# Fitting a Helical Minibinder to RcdA

The starting design is a 65-residue minibinder with two helices, and it has no reliably predicted position on its target, the regulator of CtrA degradation RcdA from Pseudomonadota.

Target sequence: MSNHQFPFTVKLVESLYVEAMVLADEARSYFELTPEDQGLTRHDDIRIDMSCESLRVTTRLMHSIAWLLNQKAYFAGELSLHQLHSRSRSLGKCTSSDPFVVARLPQEAQRLVQETQHLLDRLVRLEKSLEAERLGFVEETALRPAVLQMQARLASELA

Starting binder: FEAKMKRQMRRIAGYLEGGKKRVKKLLATLQKKQKEEPSKKTKDLIKETKEKIKFLEELIKKWKQ

The two are predicted to dock like this:
Amino acid sequence: MSNHQFPFTVKLVESLYVEAMVLADEARSYFELTPEDQGLTRHDDIRIDMSCESLRVTTRLMHSIAWLLNQKAYFAGELSLHQLHSRSRSLGKCTSSDPFVVARLPQEAQRLVQETQHLLDRLVRLEKSLEAERLGFVEETALRPAVLQMQARLASELA
Amino acid sequence: FEAKMKRQMRRIAGYLEGGKKRVKKLLATLQKKQKEEPSKKTKDLIKETKEKIKFLEELIKKWKQ
């Protein structure tokens, strides 16, 4: 019943979890600074944009961490596949950031927006790859080219 | 397993509390701006902000059980 999981996938999920937690600590530290400490002036539009991007970064990280924790529990044998599926959340509901708006923010804010978006994009691709693999385990004798290509693409994109 | 998971969720709860506080402050700011200078951009941001508050509250509820 178990063991369709490649050992690479377990290590990948653990690495992504560590990355997400580091980003969460950095985002908390940066976005809790006053606007003056962030280097912002009194321009209301830029301060509003900073707050909106802070919300988007926080949301991406929370979706990412929740998803990763469920995967870790599944790999540890603490959730069944059915329980994992029922606890799943859609990673694709996070709002995109407008690159022209982000370019006007201080560089640390830009970095946090970009890295959290990149993390989320990688997790969305990993989720799709894992769903395809898990759906295909019944037909293991005839590996599908799309599944193999997706696994290889995922590994190269997350490296 | 359950004890380890609960410890990780407590760490995350601190991030959620900070995020919820910032989101509520942002909502108040946007509502004031919309009242003073109505615009579609501000109205759309208010909608997004309310949806994120609901998401954060739901996540806190599910992971603190």

Nothing here is measured in a lab: every structure and outcome is computed. Each mutant is made from the best design so far, the incumbent, and compared with it.

## p.Trp63Leu

Binder Trp63, in the second helix, has no dependable contacts. Does leucine make the binder bind better?

No, predicted binding stays about the same, and the starting design remains the incumbent. Leu63 only grazes target Leu69.

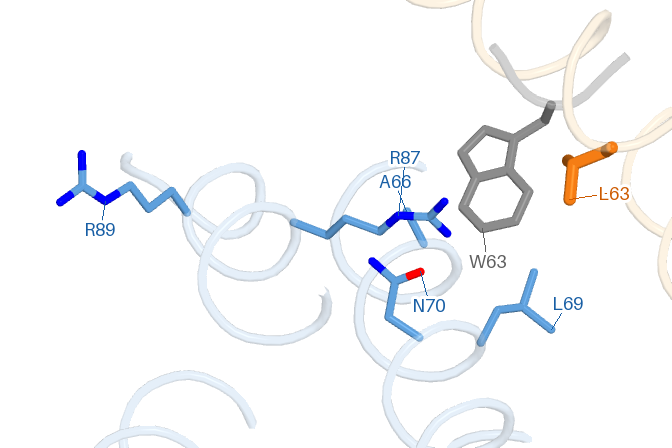
The p.Trp63Leu site, with the old side chain gray, the new one orange, and target Ala66, Leu69, Asn70, Arg87 and Arg89 blue. Each close-up shows one of several predicted models, with close polar atoms joined by dashes; some don't hold up in repeat predictions, and the text doesn't count them.

## p.Phe1Met and p.Leu45Ala

Neither Phe1, in the binder's opening loop, nor Leu45, in its second helix, has a settled partner. With methionine and alanine, does it attach better?

No, it is predicted to attach about as before, and its placement stays uncertain.

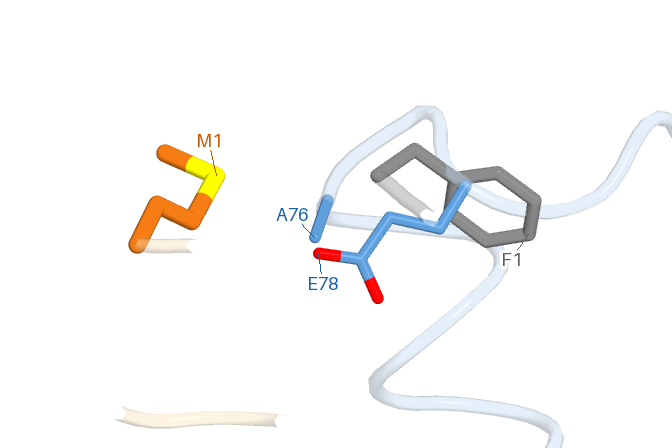
The p.Phe1Met site with target Ala76 and Glu78, the old binder overlaid on the new pose.

## p.Met5Arg

This edit puts a positive charge at binder Met5, a first-helix residue without assignable contacts. What outcome should we expect?

Binding is likely comparable to the incumbent's. No trustworthy arrangement emerges to show what the arginine meets.

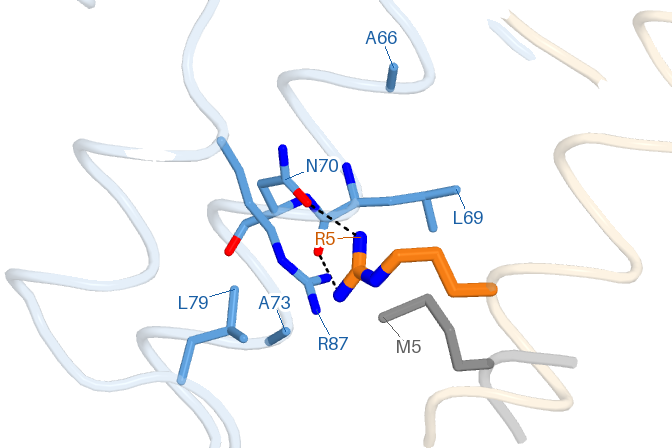
The p.Met5Arg site with target residues including Leu69, Asn70 and Ala73.

## p.Phe1Met and p.Lys52Arg

Methionine returns at binder position 1, while arginine preserves the charge of second-helix Lys52. Neither old residue has clear contacts. Does the pair improve binding?

No, computed binding is about the same, and the binder remains unplaced.

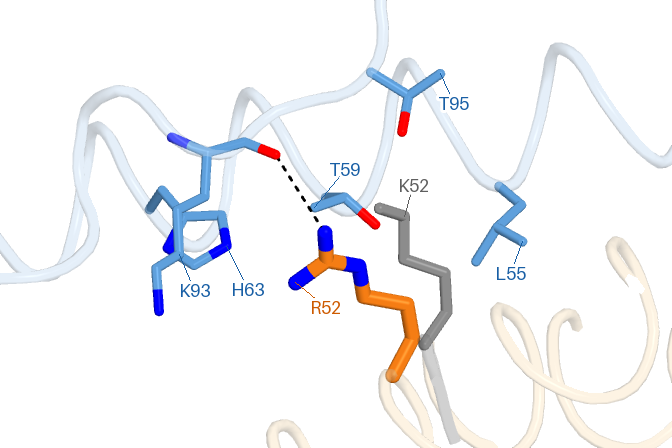
The p.Lys52Arg site with target Leu55, Thr59, His63, Lys93 and Thr95.

## p.Ile12Phe and p.Trp63Leu

The binder's first helix gains an aromatic side chain and its second loses one, both at sites with unknown partners. Does it attach better now?

No, modelled attachment is much as before, still without a dependable interface.

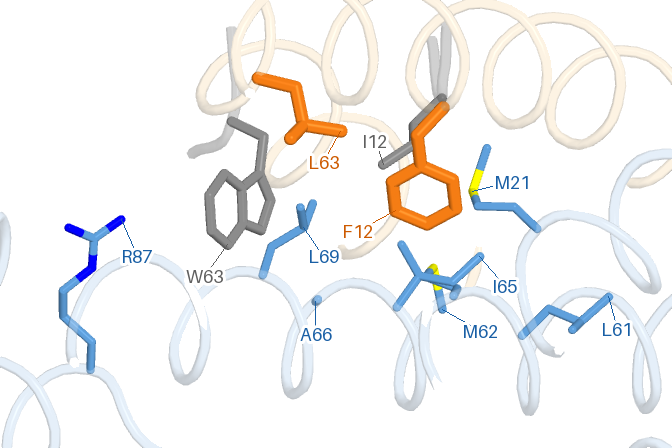
The p.Ile12Phe and p.Trp63Leu sites with target residues including Met21, Met62, Ile65 and Leu69.

## p.Tyr15Trp and p.Thr29Phe

Binder Tyr15 and Thr29, with no established contacts, give way to larger aromatics on the first helix. How should this mutant compare?

It is expected to bind comparably. The added hydrophobic surface leaves the docking unresolved.

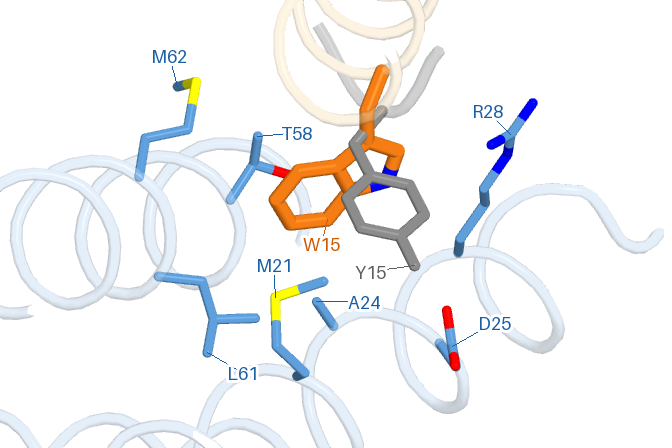
The p.Tyr15Trp site with target residues including Met21, Asp25, Arg28 and Met62.

## p.Phe1Tyr

Tyrosine adds a hydroxyl to binder Phe1, whose partners remain undefined. Does binding go up?

No, the prediction hardly moves, and the ring still cannot be located against the target.

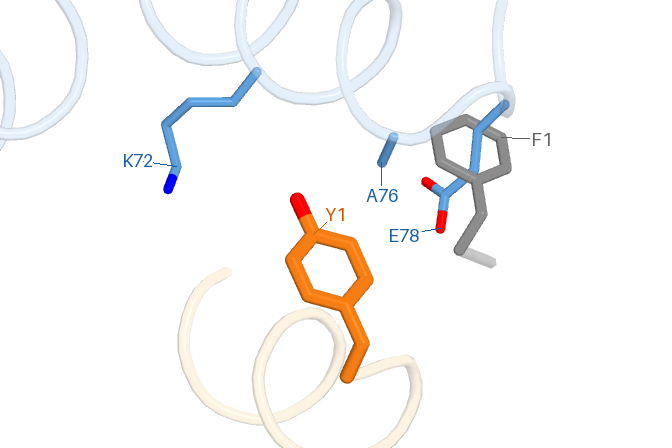
The p.Phe1Tyr site with target Lys72, Ala76 and Glu78, the old binder overlaid on the new pose.

## p.Phe1Ala

Suppose that same unplaced ring is removed altogether. Does the binder attach better?

No, predicted attachment is about as before, with the pose still in doubt. The starting design remains the incumbent.

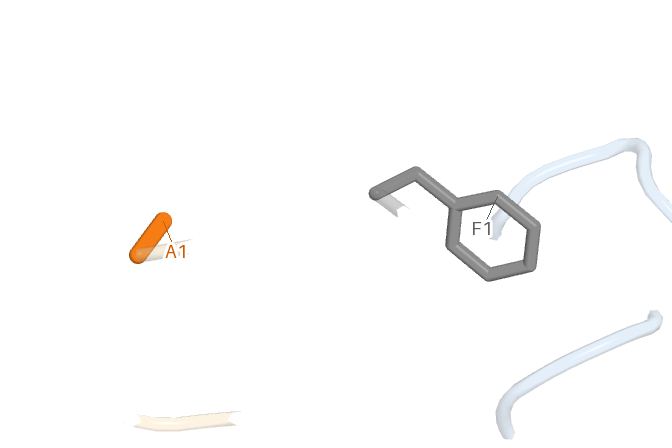
The p.Phe1Ala site, the old binder overlaid on the new pose, with no target residue near enough to draw.

## p.Leu16Ala

Binder Leu16, on the first helix and without reliable contacts, shrinks to alanine. What is the expected outcome?

Binding is likely much improved, and this mutant becomes the incumbent. The binder now has a credible pose, with Ala16 lightly touching target Met62. Leucine may have been too bulky to let the helix settle there.

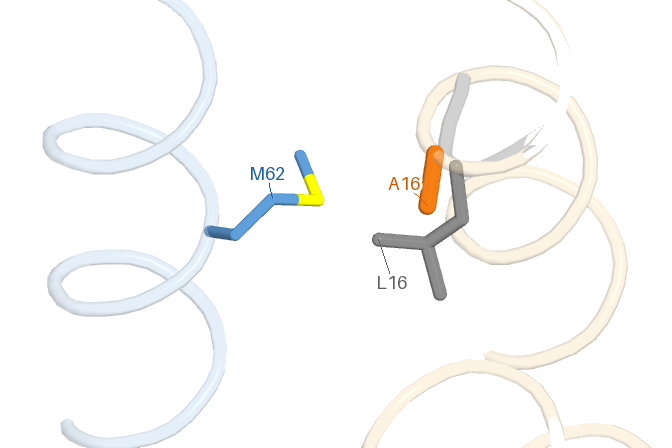
The p.Leu16Ala site with target Met62.

## p.Phe1Arg

Binder Phe1 now rests against target Ala73, Ala76 and Glu78. Does arginine make it bind better?

No, predicted binding stays about the same, so phenylalanine stays. Arg1 lies against target Glu78 without a salt bridge and loses the alanine contacts, suggesting that this packing contributes little.

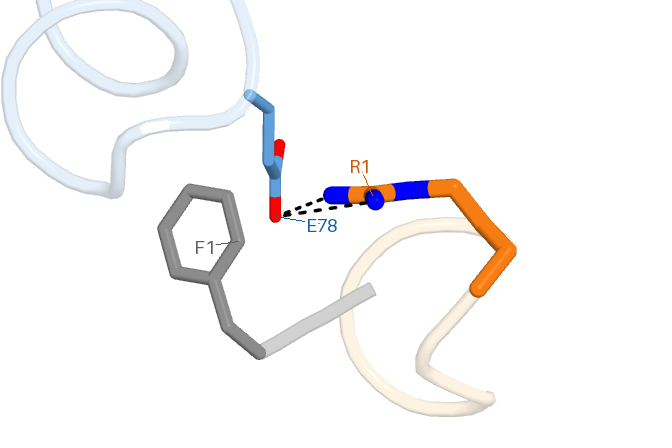
The p.Phe1Arg site with target Glu78, the old binder overlaid on the new pose.

## p.Val23Ala

Val23, on the binder's first helix, presses against target Leu55. With alanine there, does the binder attach better?

Yes, it is predicted to attach far better, and the edit joins p.Leu16Ala in the incumbent. Ala23 still meets target Leu55, so the contacts alone do not explain the gain. Alanine may allow a closer fit, and it generally suits a helix better than beta-branched valine.

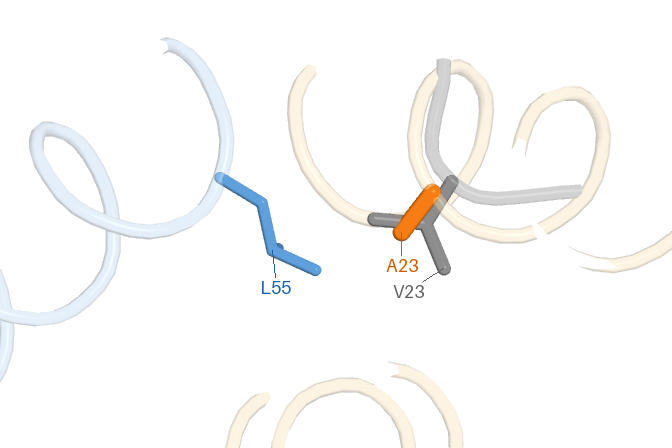
The p.Val23Ala site with target Leu55.

## p.Glu48Tyr and p.Thr49Arg

On the binder's second helix, Glu48 forms a salt bridge with target Arg56 and touches target Thr95, while Thr49 sits against target Leu55. What should tyrosine and arginine do to binding?

It is likely much impaired, and the incumbent stands. The binder no longer docks convincingly. Tyrosine cannot keep the salt bridge, and arginine may bring bulk and positive charge too near target Leu55 and Arg56, but neither edit can be blamed alone.

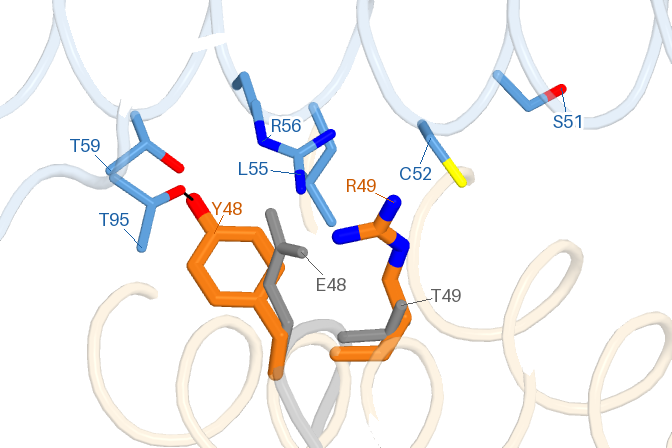
The p.Glu48Tyr and p.Thr49Arg sites with target residues including Leu55, Arg56 and Thr95.

## p.Glu2Ser and p.Ile12Ala

The binder's loop residue Glu2 has no lasting target contact, while its first-helix Ile12 nestles against target Met21, Met62 and Ile65. Does shortening both improve binding?

Yes, predicted binding goes up, and both edits enter the incumbent. Ser2 hydrogen-bonds to target Glu78, including through backbone, and Ala12 just brushes target Met21, Met62, Ile65 and Leu69. Binder Phe1 and Met5 gain packing with target Ala73, and Phe1 also reaches target Leu79. Hydrogen bonds from binder Gln8 to target Tyr17 and binder Arg22 to target Ser54 disappear, as does binder Glu48's contact with target Thr95.

Serine may relieve repulsion near target Glu78, and alanine may ease crowding, but their contributions cannot be separated.

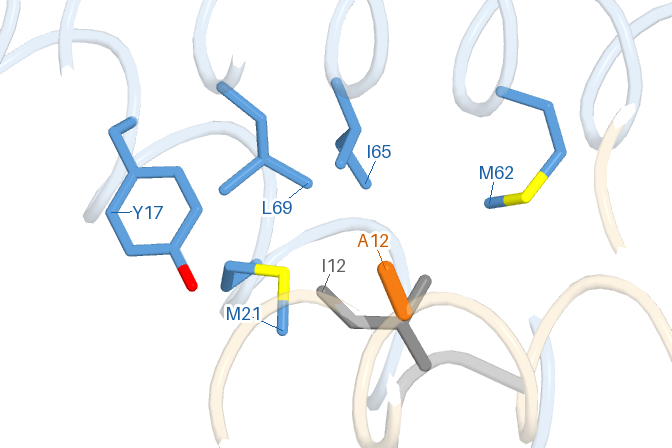
The p.Ile12Ala site with target Tyr17, Met21, Met62, Ile65 and Leu69.

## p.Thr49Phe

Binder Thr49 leans on target Leu55. Does phenylalanine help the binder attach?

No, modelled attachment is about as before, and threonine stays. Phe49 touches target Cys52 and Leu55. Binder Arg22 and Glu48 gain hydrogen bonds to target Ser54 and Thr95 respectively, while target Leu55 gains binder Leu26 and loses binder Lys52. The ring seems to rearrange contacts without a net benefit.

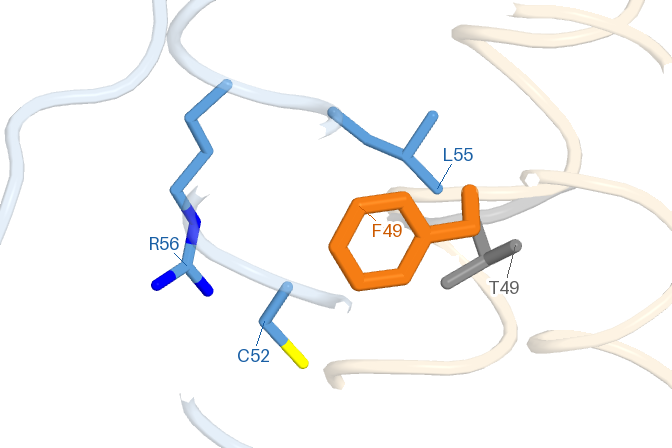
The p.Thr49Phe site with target Cys52, Leu55 and Arg56.

## p.Lys24Glu

Lys24, on the binder's first helix, makes no persistent target contact. What should reversing its charge do?

Binding is likely comparable, so the edit is left behind. Binder Arg22 picks up packing with target Glu32, but Glu24 finds no steady partner, probably because it lies outside the interface.

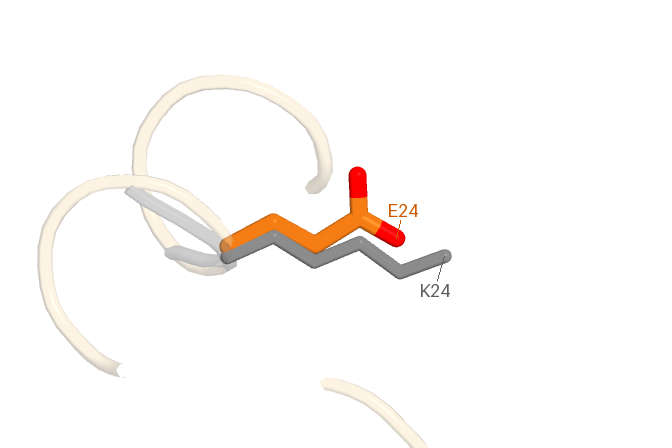
The p.Lys24Glu site, with no target residue near enough to draw.

## p.Thr29Phe

Binder Thr29 now lies against target Ile48. Does phenylalanine on its own improve binding?

No, computed binding stays about the same, and the incumbent holds. Phe29 keeps that partner, while binder Lys33 loses its salt bridge with target Asp45. That loss may offset any benefit from the ring.

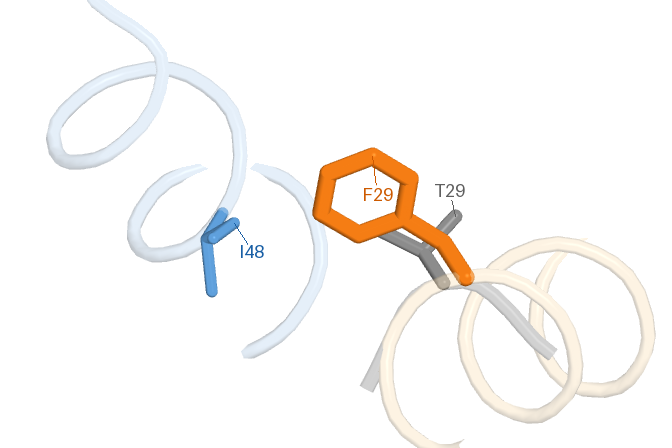
The p.Thr29Phe site with target Ile48.

## p.Glu48Asp

Binder Glu48 pairs its charge with target Arg56. With a shorter acid, does the binder attach better?

No, it is expected to attach about as before, and glutamate stays. Asp48 loses the salt bridge and only skims target Thr95, while binder Leu56 loses contact with target Thr59. The bridge thus appears dispensable here, so its loss alone may not explain the result of p.Glu48Tyr with p.Thr49Arg.

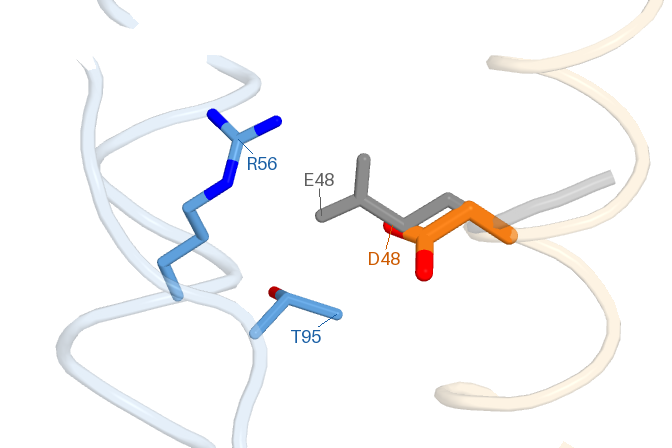
The p.Glu48Asp site with target Arg56 and Thr95.

## p.Tyr15Asp

Binder Tyr15 spreads across target Met21, Ala24, Asp25, Arg28 and Met62, hydrogen-bonding to that Asp25. What outcome should we expect from aspartate?

Binding is likely comparable, and tyrosine is retained. Asp15 still touches target Met62 and forms a salt bridge with target Arg28, though it sits near the like charge of target Asp25. The new bridge may compensate for the lost packing.

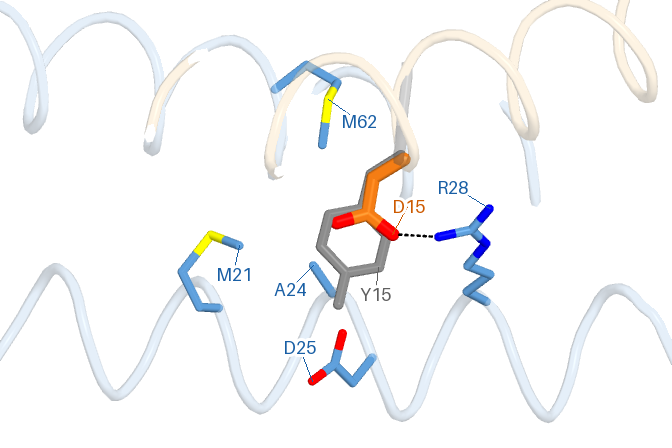
The p.Tyr15Asp site with target Met21, Ala24, Asp25, Arg28 and Met62.

## What RcdA wants from a binder

The best design carries p.Glu2Ser, p.Ile12Ala, p.Leu16Ala and p.Val23Ala. It has a confidently modelled interface and is predicted to bind far better than the start.

Final binder: FSAKMKRQMRRAAGYAEGGKKRAKKLLATLQKKQKEEPSKKTKDLIKETKEKIKFLEELIKKWKQ

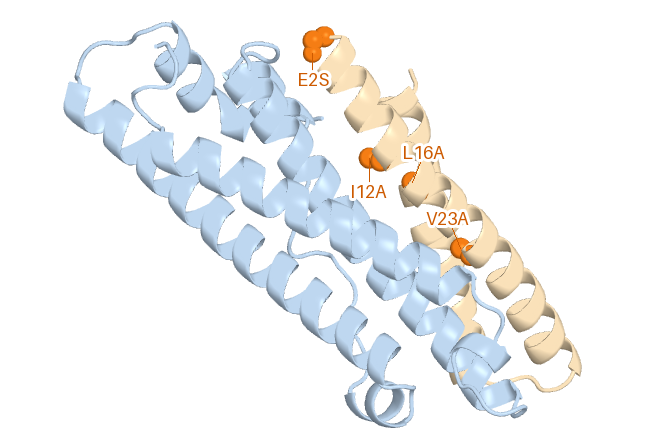
The whole final complex, with the target pale blue, the binder pale orange and side chains that differ from the start as orange spheres.

Above all, the predictions favor small side chains where the binder's first helix meets hydrophobic target residues: alanine at 16 against target Met62, and at 23 against target Leu55. They also favor, as a pair, alanine at 12 and serine at 2, the latter hydrogen-bonding to target Glu78.

Larger hydrophobic residues surround these sites. Binder Phe55, Leu56, Leu59 and Trp63 gather around target Met62, binder Leu26 and Leu45 meet target Cys52, and binder Phe1 and Met5 cover target Ala73. Salt bridges join binder Arg22, Lys33 and Glu48 to target Glu32, Asp45 and Arg56 respectively, though a modelled contact need not be essential.

Binder positions 1, 15, 24, 29, 48 and 49 each tolerate a substitution without predicted gain, whereas neutral edits in an unplaced binder say little about a site's preferences. The predictions argue against leucine at 16, valine at 23, and the combination of tyrosine at 48 with arginine at 49.